Biochemist: The target is a DUF1871 domain-containing protein, or possibly one domain of it: MKTEEILTRIINAWDPLALLAGGAPSNEYDIEIKVICKQVNAATNETQIAQIIYTTFREKTGIELNLLSCLKCAFIVVQEIKGNQQ

The starting nanobody is: EVQLVESGGGLVQPGGSLRLSCAASDYISNIYWMGWYRQAPGKGREFVAAILVIGRTIYADSVKGRFTISRDNSKNTVYLQMNSLRAEDTAVYYCAALVSRDGIKLYWGQGTQVTVSS

Structure prediction before any mutation:
């Protein structure tokens, strides 16, 4: 499973702006996902991914997400990326 | 606490237009987005449109191209311009605001009735 597909599933399930639960189109986070995906590889750790998520959402939405929530998301992302390598 | 005050609903013929307004309280600056939901009789509340703090807009597929959400940068007021109205747009329209304070909460206005009928 490609990194973009992993990010899409995890970020859409997280729904940090509560848009998808309300019925907004399911591709609404695709802009953020693509920017995050370009900066994430197998060597990127949870702290780096959390910062990438935070910065990307701030730049693309103007919203400063909770950093601990970004870190929680980042741990799931790293876990899924490592799981696909096994 | 966020207070949302809506206006602009009414009765209109198919193909007509209405403009809804919603003003939020002045002392809440941590609003993530403001937007509109609607609820037709006997149905669940559904998303219509939202505008993010940076100005990015989001629309339900059913209204895209017909509805336009906008805001007044200085007033915490959002507008929904509804053009080419159809009978299936008949609903109570609710202003909504997503606010981040002690957690993420979605706040609702009182609702304004939009009726599209011949």
């Amino acid at each position: 499973m490609k990194t973009e597909e992993i990010l899409t599933r995890i970020i859409n399930a997280w729904d940090p702006l509560a848009l998808l639960a309300g019925g907004a189109p399911s591709n609404e986070y695709d802009i953020e996902i693509k920017v995050i995906c370009k900066q994430v590889n197998a060597a990127t750790n949870e702290t780096q991914i959390a910062q990438i998520i935070y910065t990307t959402f701030r730049e693309k939405t103007g919203i400063e997400l909770n950093l601990l929530s970004c870190l929680k998301c980042a741990f799931i992302v790293v876990q899924e990326i490592k799981g696909n390598q096994q | 606490e966020v207070q949302l005050v809506e206006s602009g609903g009414g009765l209109v013929q198919p193909g007509g237009s209405l403009r809804l307004s919603c003003a939020a309280s002045d002392y809440i600056s941590n609003i993530y987005w403001m937007g509109w939901y609607r609820q037709a009789p006997g149905k669940g509340r559904e998303f219509v449109a939202a505008i993010l703090v940076i100005g990015r807009t989001i629309y339900a597929d059913s209204v895209k191209g017909r509805f336009t959400i906008s805001r007044d940068n200085s007033k915490n007021t959002v507008y929904l311009q509804m053009n080419s109205l159809r009978a299936e747009d008949t609903a109570v329209y609710y202003c909504a605001a997503l606010v981040s304070r002690d957690g993420i909460k979605l706040y609702w206005g009182q609702g304004t009735q939009v009726t599209v009928s011949s």

How does it sit?

Structural biologist: All structures and outcomes here are computed, with no experimental confirmation. Numbering is sequential along each chain, not by an antibody scheme.

The nanobody mainly covers two target loops. Its CDR1 residues Y32 and W33 lie against target L17, I63 and L19, and W33 hydrogen-bonds to the L17 backbone. Framework Y37 and F47 cover target G22 to A24. In CDR2, L52, V53 and I54 meet target T61 and G62, I58 touches L19 and E28, and R56 forms salt bridges with E28 and E32. CDR3 places L98 against target L17 and A18.

Biochemist: Round one brings M34R and I104L. What do those binder residues touch?

Structural biologist: M34 has no stable contact, and I104 grazes target P16. The pair is predicted to bind better and becomes the baseline. R34 makes no steady contact and L104 still only grazes P16, but binder Y32 now reaches target L65 too. Any benefit may be indirect, and neither mutation can take sole credit.

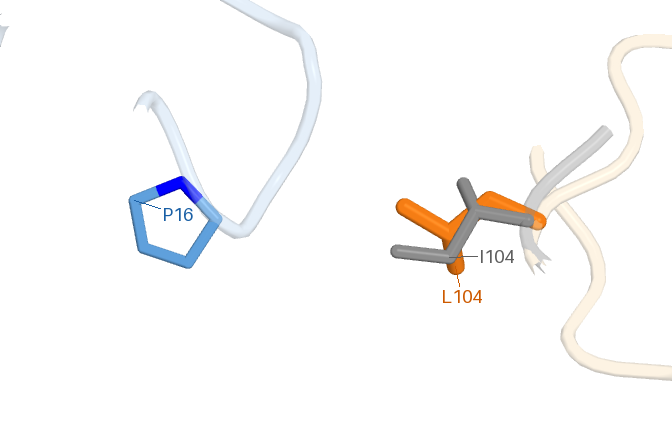
I104L near target P16, with the old side chain gray, the new one orange and target residues blue. Dashes in these pictures mark polar contacts in a single prediction; the discussion ignores those that don't recur across predictions.

Biochemist: What about Y32R with V53K?

Structural biologist: Y32 rests on target L17, I63 and L65, and V53 on G62. Predicted binding is much weaker. R32 keeps I63 and hydrogen-bonds to the P16 backbone, but loses both leucines, while K53 only skims T61 to I63. Charged side chains probably suit this largely nonpolar surface poorly.

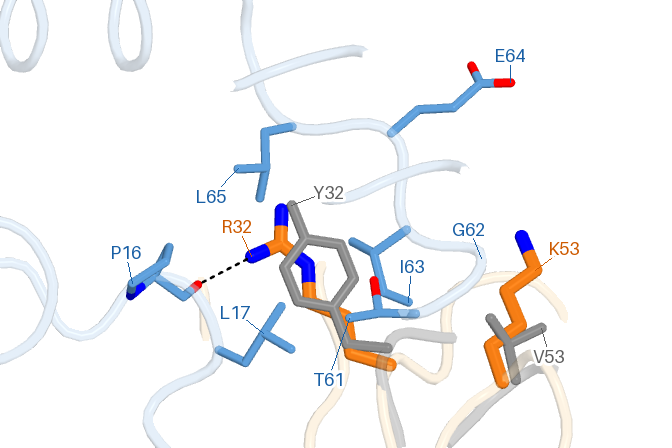
Y32R and V53K with target P16, L17 and T61 to L65.

Biochemist: And Y32F with V53N, at the same spots?

Structural biologist: This, too, is predicted to bind far worse. F32 keeps all three of tyrosine's partners, so suspicion falls on N53. It hydrogen-bonds to the target's G62 backbone, which may not repay the loss of valine's nonpolar contact.

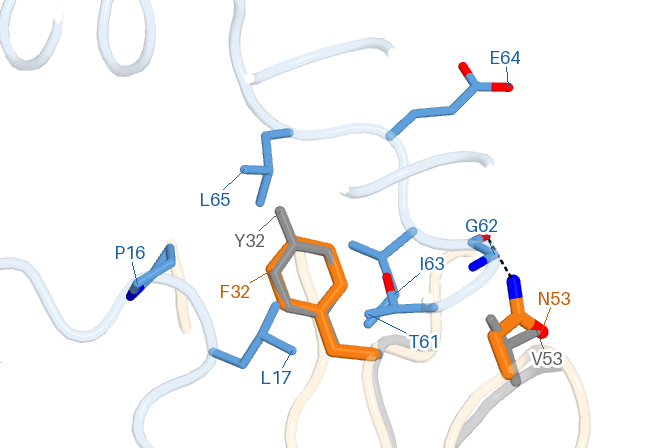
Y32F and V53N with target P16, L17 and T61 to L65.

Biochemist: Next come Y32L and I54L.

Structural biologist: They replace that same ring and an isoleucine lying over target T61 and G62. Predicted binding drops sharply. L54 keeps both contacts, but L32 holds only I63. Binder R56 also loses its hydrogen bond to the target's K60 backbone, and L98 loses A18. Leucine may be too small to span the patch under position 32.

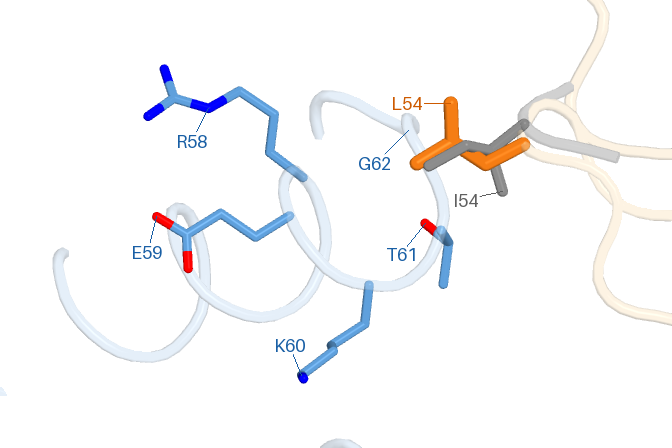
I54L beside target R58 to G62.

Biochemist: How do L52V and I58L fare?

Structural biologist: In the baseline, L52 touches target T61 and I58 touches E28. The mutant is predicted to bind much worse. It has no reliable placement on the target, so contacts cannot explain why. Both swaps stay hydrophobic, which suggests that length or branching matters at one or both sites.

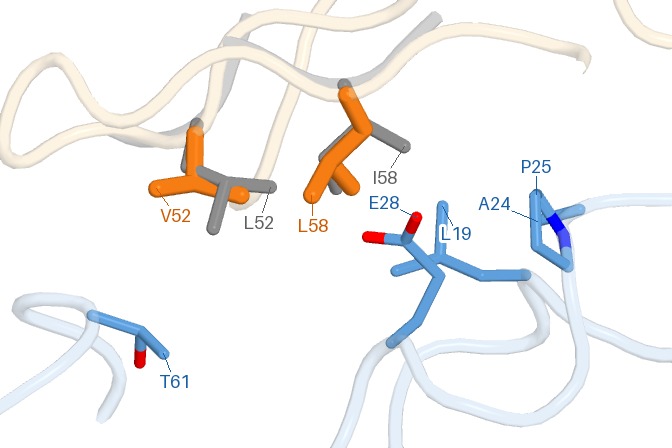
I58L and L52V with target L19, A24, P25, E28 and T61.

Biochemist: Then W33I with Y59V?

Structural biologist: W33 covers target L19 and hydrogen-bonds to the L17 backbone, whereas Y59 just brushes P25. Predicted binding is far weaker, and the docking is uncertain. Isoleucine has neither the indole's broad face nor its NH donor, a plausible cause, though Y59V could contribute.

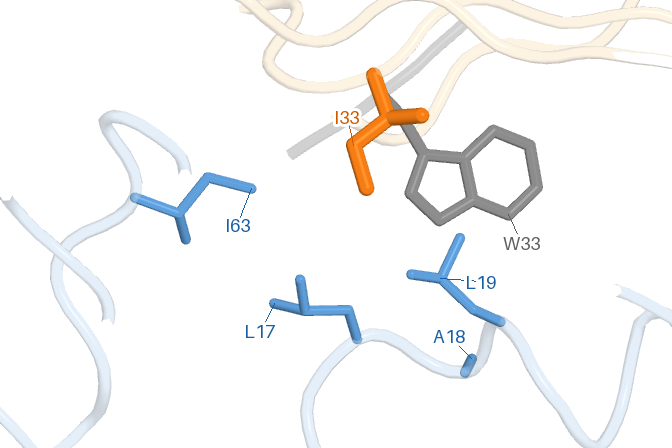
W33I with target L17, A18, L19 and I63.

Biochemist: What happens when Y32F is paired with I58V?

Structural biologist: These trim the tyrosine on target L17, I63 and L65 and the isoleucine on E28. Predicted binding is about the same, and the baseline stays. F32 and V58 retain those contacts, so the hydroxyl and the extra methyl look dispensable. That also points to V53N as the likelier cause of the earlier loss with Y32F.

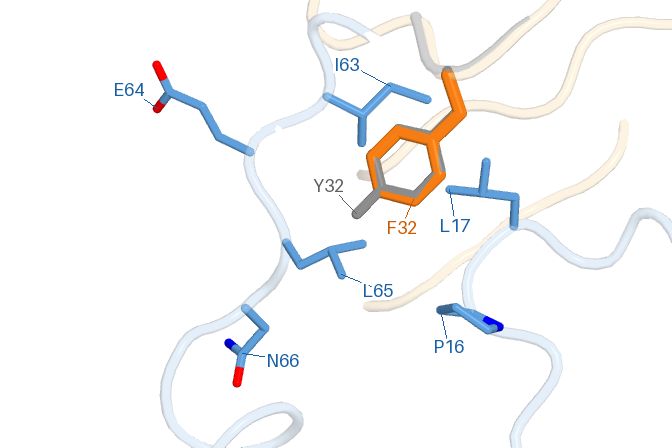
Y32F with target P16, L17 and I63 to N66.

Biochemist: And Y32T with I58L, at those same positions?

Structural biologist: That design is predicted to bind far worse, and no dependable arrangement emerges. Threonine is probably too short to replace the ring. However, I58L has now appeared in two large losses, so the blame cannot be divided.

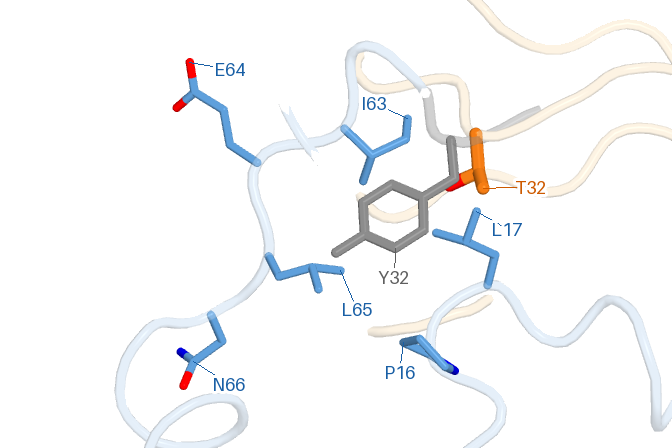
Y32T with target P16, L17 and I63 to N66.

Biochemist: The following round has Y32W and Y59R.

Structural biologist: One tyrosine covers the nonpolar patch, and the other hardly reaches target P25. Predicted binding is stronger, and both mutations enter the baseline. W32 meets the same L17, I63 and L65, while R59 remains marginal at P25. The larger ring may cover the patch more fully, although this round cannot separate it from the arginine.

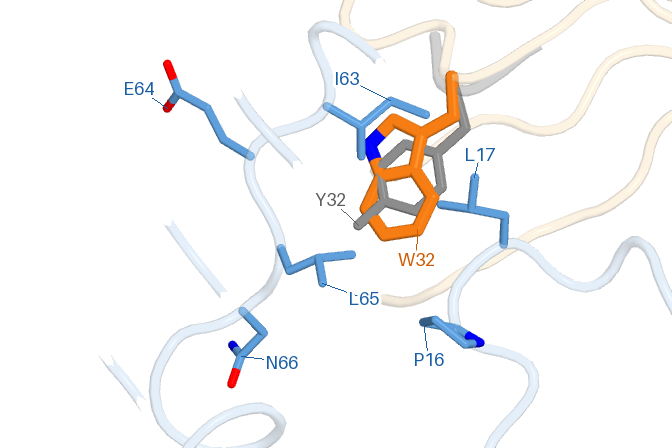
Y32W with target P16, L17 and I63 to N66.

Biochemist: What do R56K and L98T do?

Structural biologist: R56 pairs with target E28 and E32 and hydrogen-bonds to the backbones of E28 and K60. L98 leans on L17. Together the mutations make predicted binding much weaker, leaving no trustworthy pose. Lysine keeps the charge but probably cannot reproduce arginine's spread of hydrogen bonds, and threonine offers less nonpolar surface than leucine.

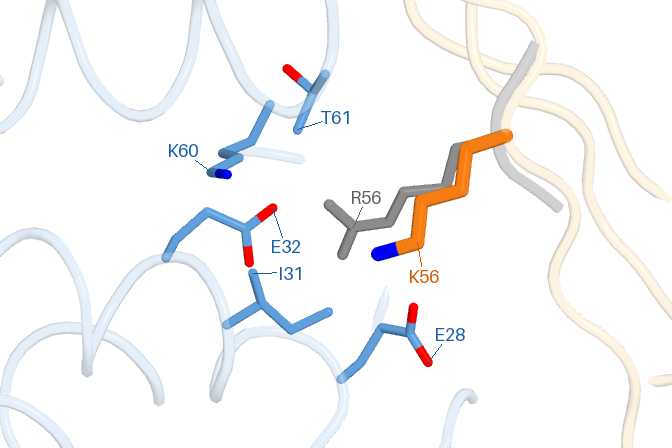
R56K with target E28, I31, E32, K60 and T61.

Biochemist: How about L52F and I54L?

Structural biologist: Both original residues sit on target T61, with I54 also on G62. The result is predicted to bind much worse. Its position on the target is unresolved, so crowding by phenylalanine is only a guess. I54L was also part of an earlier large loss.

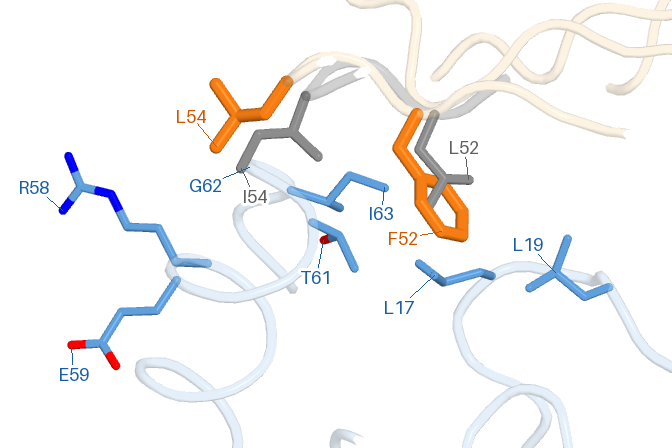
I54L and L52F with target L17, L19, T61, G62 and I63.

Biochemist: And L52I with I54S, again over T61?

Structural biologist: Predicted binding is essentially unchanged, so neither is kept. I52 still touches target T61. S54 loses G62 but stays against T61, hydrogen-bonding to its backbone through both main chain and side chain, while binder R56 loses its bond to K60. The gains and losses may cancel, so position 54 apparently need not be hydrophobic.

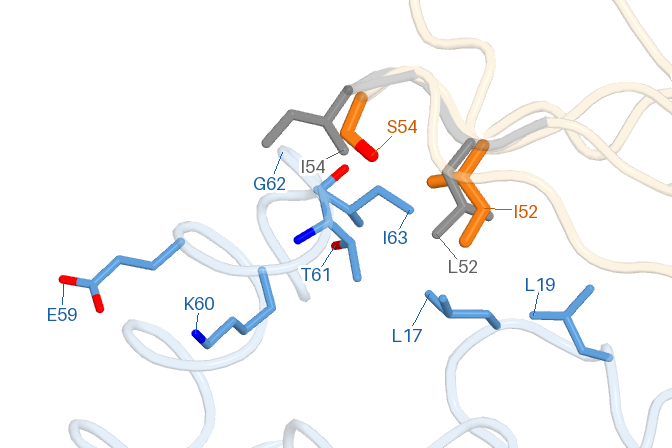
I54S and L52I with target L17, L19 and E59 to I63.

Biochemist: Next are I58M and L98V.

Structural biologist: In this baseline, I58 touches target L19 and E28, and L98 touches L17. Predicted binding falls a long way. M58 keeps both partners, but the shorter V98 scarcely reaches L17. Binder R56 loses its E28 salt bridge, and the framework contacts around target G22 rearrange. Methionine may disturb that neighborhood, or the thinner packing on L17 may be responsible.

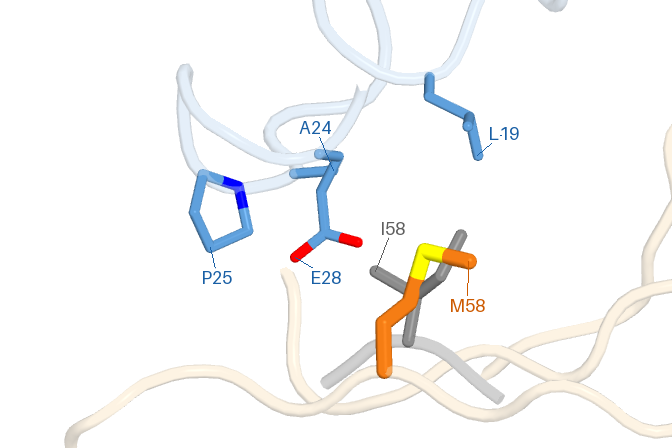
I58M with target L19, A24, P25 and E28.

Biochemist: What of I31L and L106D?

Structural biologist: Neither binder residue contacts the target steadily. The pair is predicted to bind better and is carried into the baseline. L31 and D106 make no lasting contact either, and binder I58 actually loses target L19. The contacts do not explain the gain, though an effect on the CDR loops' shape is conceivable.

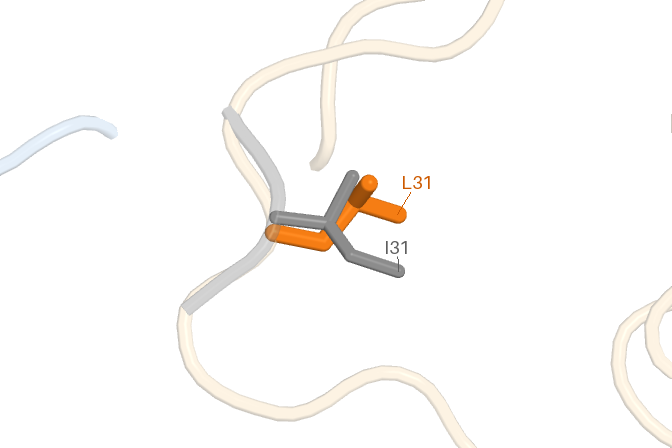
I31L, with no target residue near enough to draw.

Biochemist: Now W32F with R59Y?

Structural biologist: W32 spans target L17, I63 and L65, and R59 skims P25. Predicted binding is weaker. Y59 is just as peripheral, but F32 misses L65. Binder F47 loses a backbone hydrogen bond to target G22, while I58 regains L19. The smaller ring may cover less here, although phenylalanine did reach L65 in earlier designs.

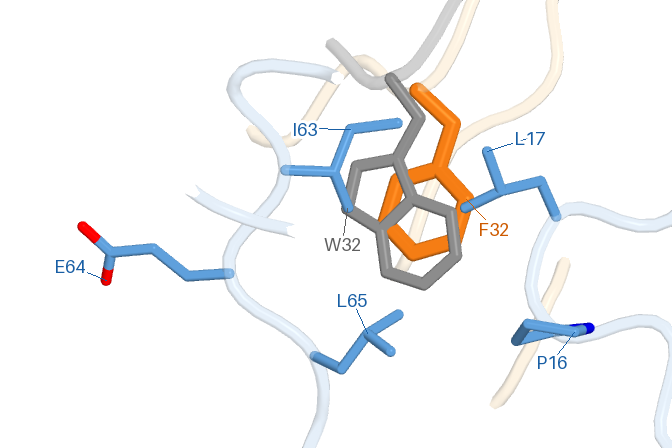
W32F with target P16, L17 and I63 to L65.

Biochemist: And W32F alongside R101L?

Structural biologist: The same tryptophan goes, together with a CDR3 arginine that has no regular target partner. This version is predicted to bind far worse. L65 and the F47 hydrogen bond are lost again, though binder Y37 gains a bond to the G22 backbone. L101 makes no steady contact, so the interface does not explain the larger drop.

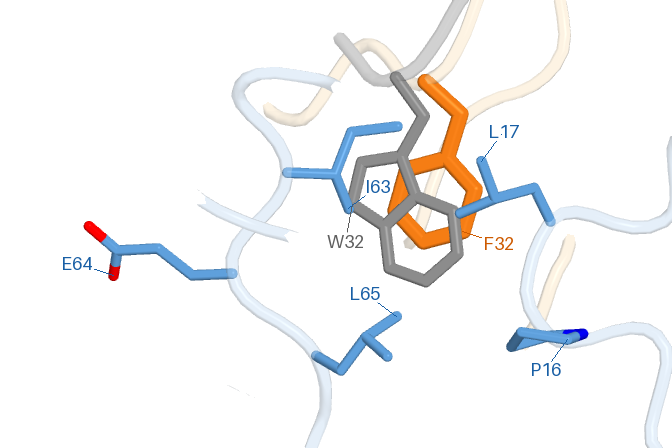
W32F against target L17 and I63, with P16, E64 and L65 also drawn.

Biochemist: What about S29P with W32F?

Structural biologist: Binder S29 has no stable contact, unlike W32 on its nonpolar patch. Predicted binding weakens, and the baseline stands. P29 gains no steady partner, and F32 once more misses target L65, with the same rearrangement at G22. W32F is never tried alone, but losses with three different partners suggest that tryptophan fits better.

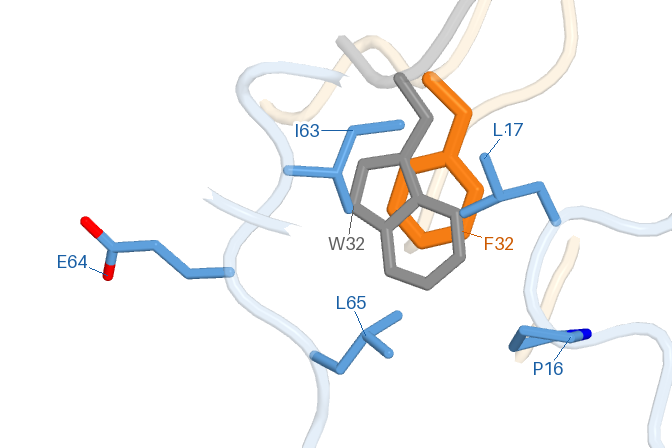
W32F beside target P16, L17, I63, E64 and L65.

Biochemist: Which design comes out best overall?

Structural biologist: The one carrying I31L, Y32W, M34R, Y59R, I104L and L106D: EVQLVESGGGLVQPGGSLRLSCAASDYISNLWWRGWYRQAPGKGREFVAAILVIGRTIRADSVKGRFTISRDNSKNTVYLQMNSLRAEDTAVYYCAALVSRDGLKDYWGQGTQVTVSS

It is predicted to bind far better than the start, with a confidently modelled interface. Of those mutations, only Y32W makes substantial target contact.

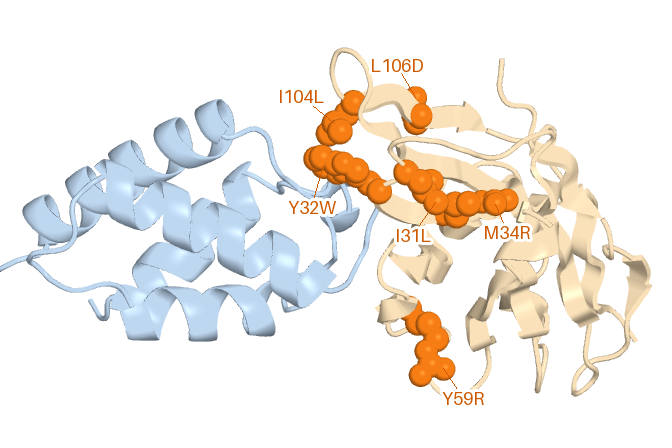
The final complex, with the target pale blue, the binder pale orange and side chains differing from the start as orange spheres.

Biochemist: So what does this target want from a binder?

Structural biologist: The predictions favor a large aromatic at binder position 32, preferably tryptophan, across target L17, I63 and L65. They favor keeping W33 on target L19 and the L17 backbone, and R56 at the acidic pair E28 and E32. Framework Y37 and F47 cover the G22 region, though neither is varied.

Along target T61 and G62, they favor leucine or isoleucine at binder position 52, valine at 53, and isoleucine or serine at 54. Position 58, beside target E28, appears to prefer β-branched isoleucine or valine, and leucine is the safer choice at 98.

They disfavor non-aromatic residues at 32, polar ones at 53, leucine at 54, leucine or methionine at 58, and replacing W33 or R56. Since every mutation comes paired, these preferences are inferences, but they suggest that conserving charge or hydrophobicity is not enough without the matching shape.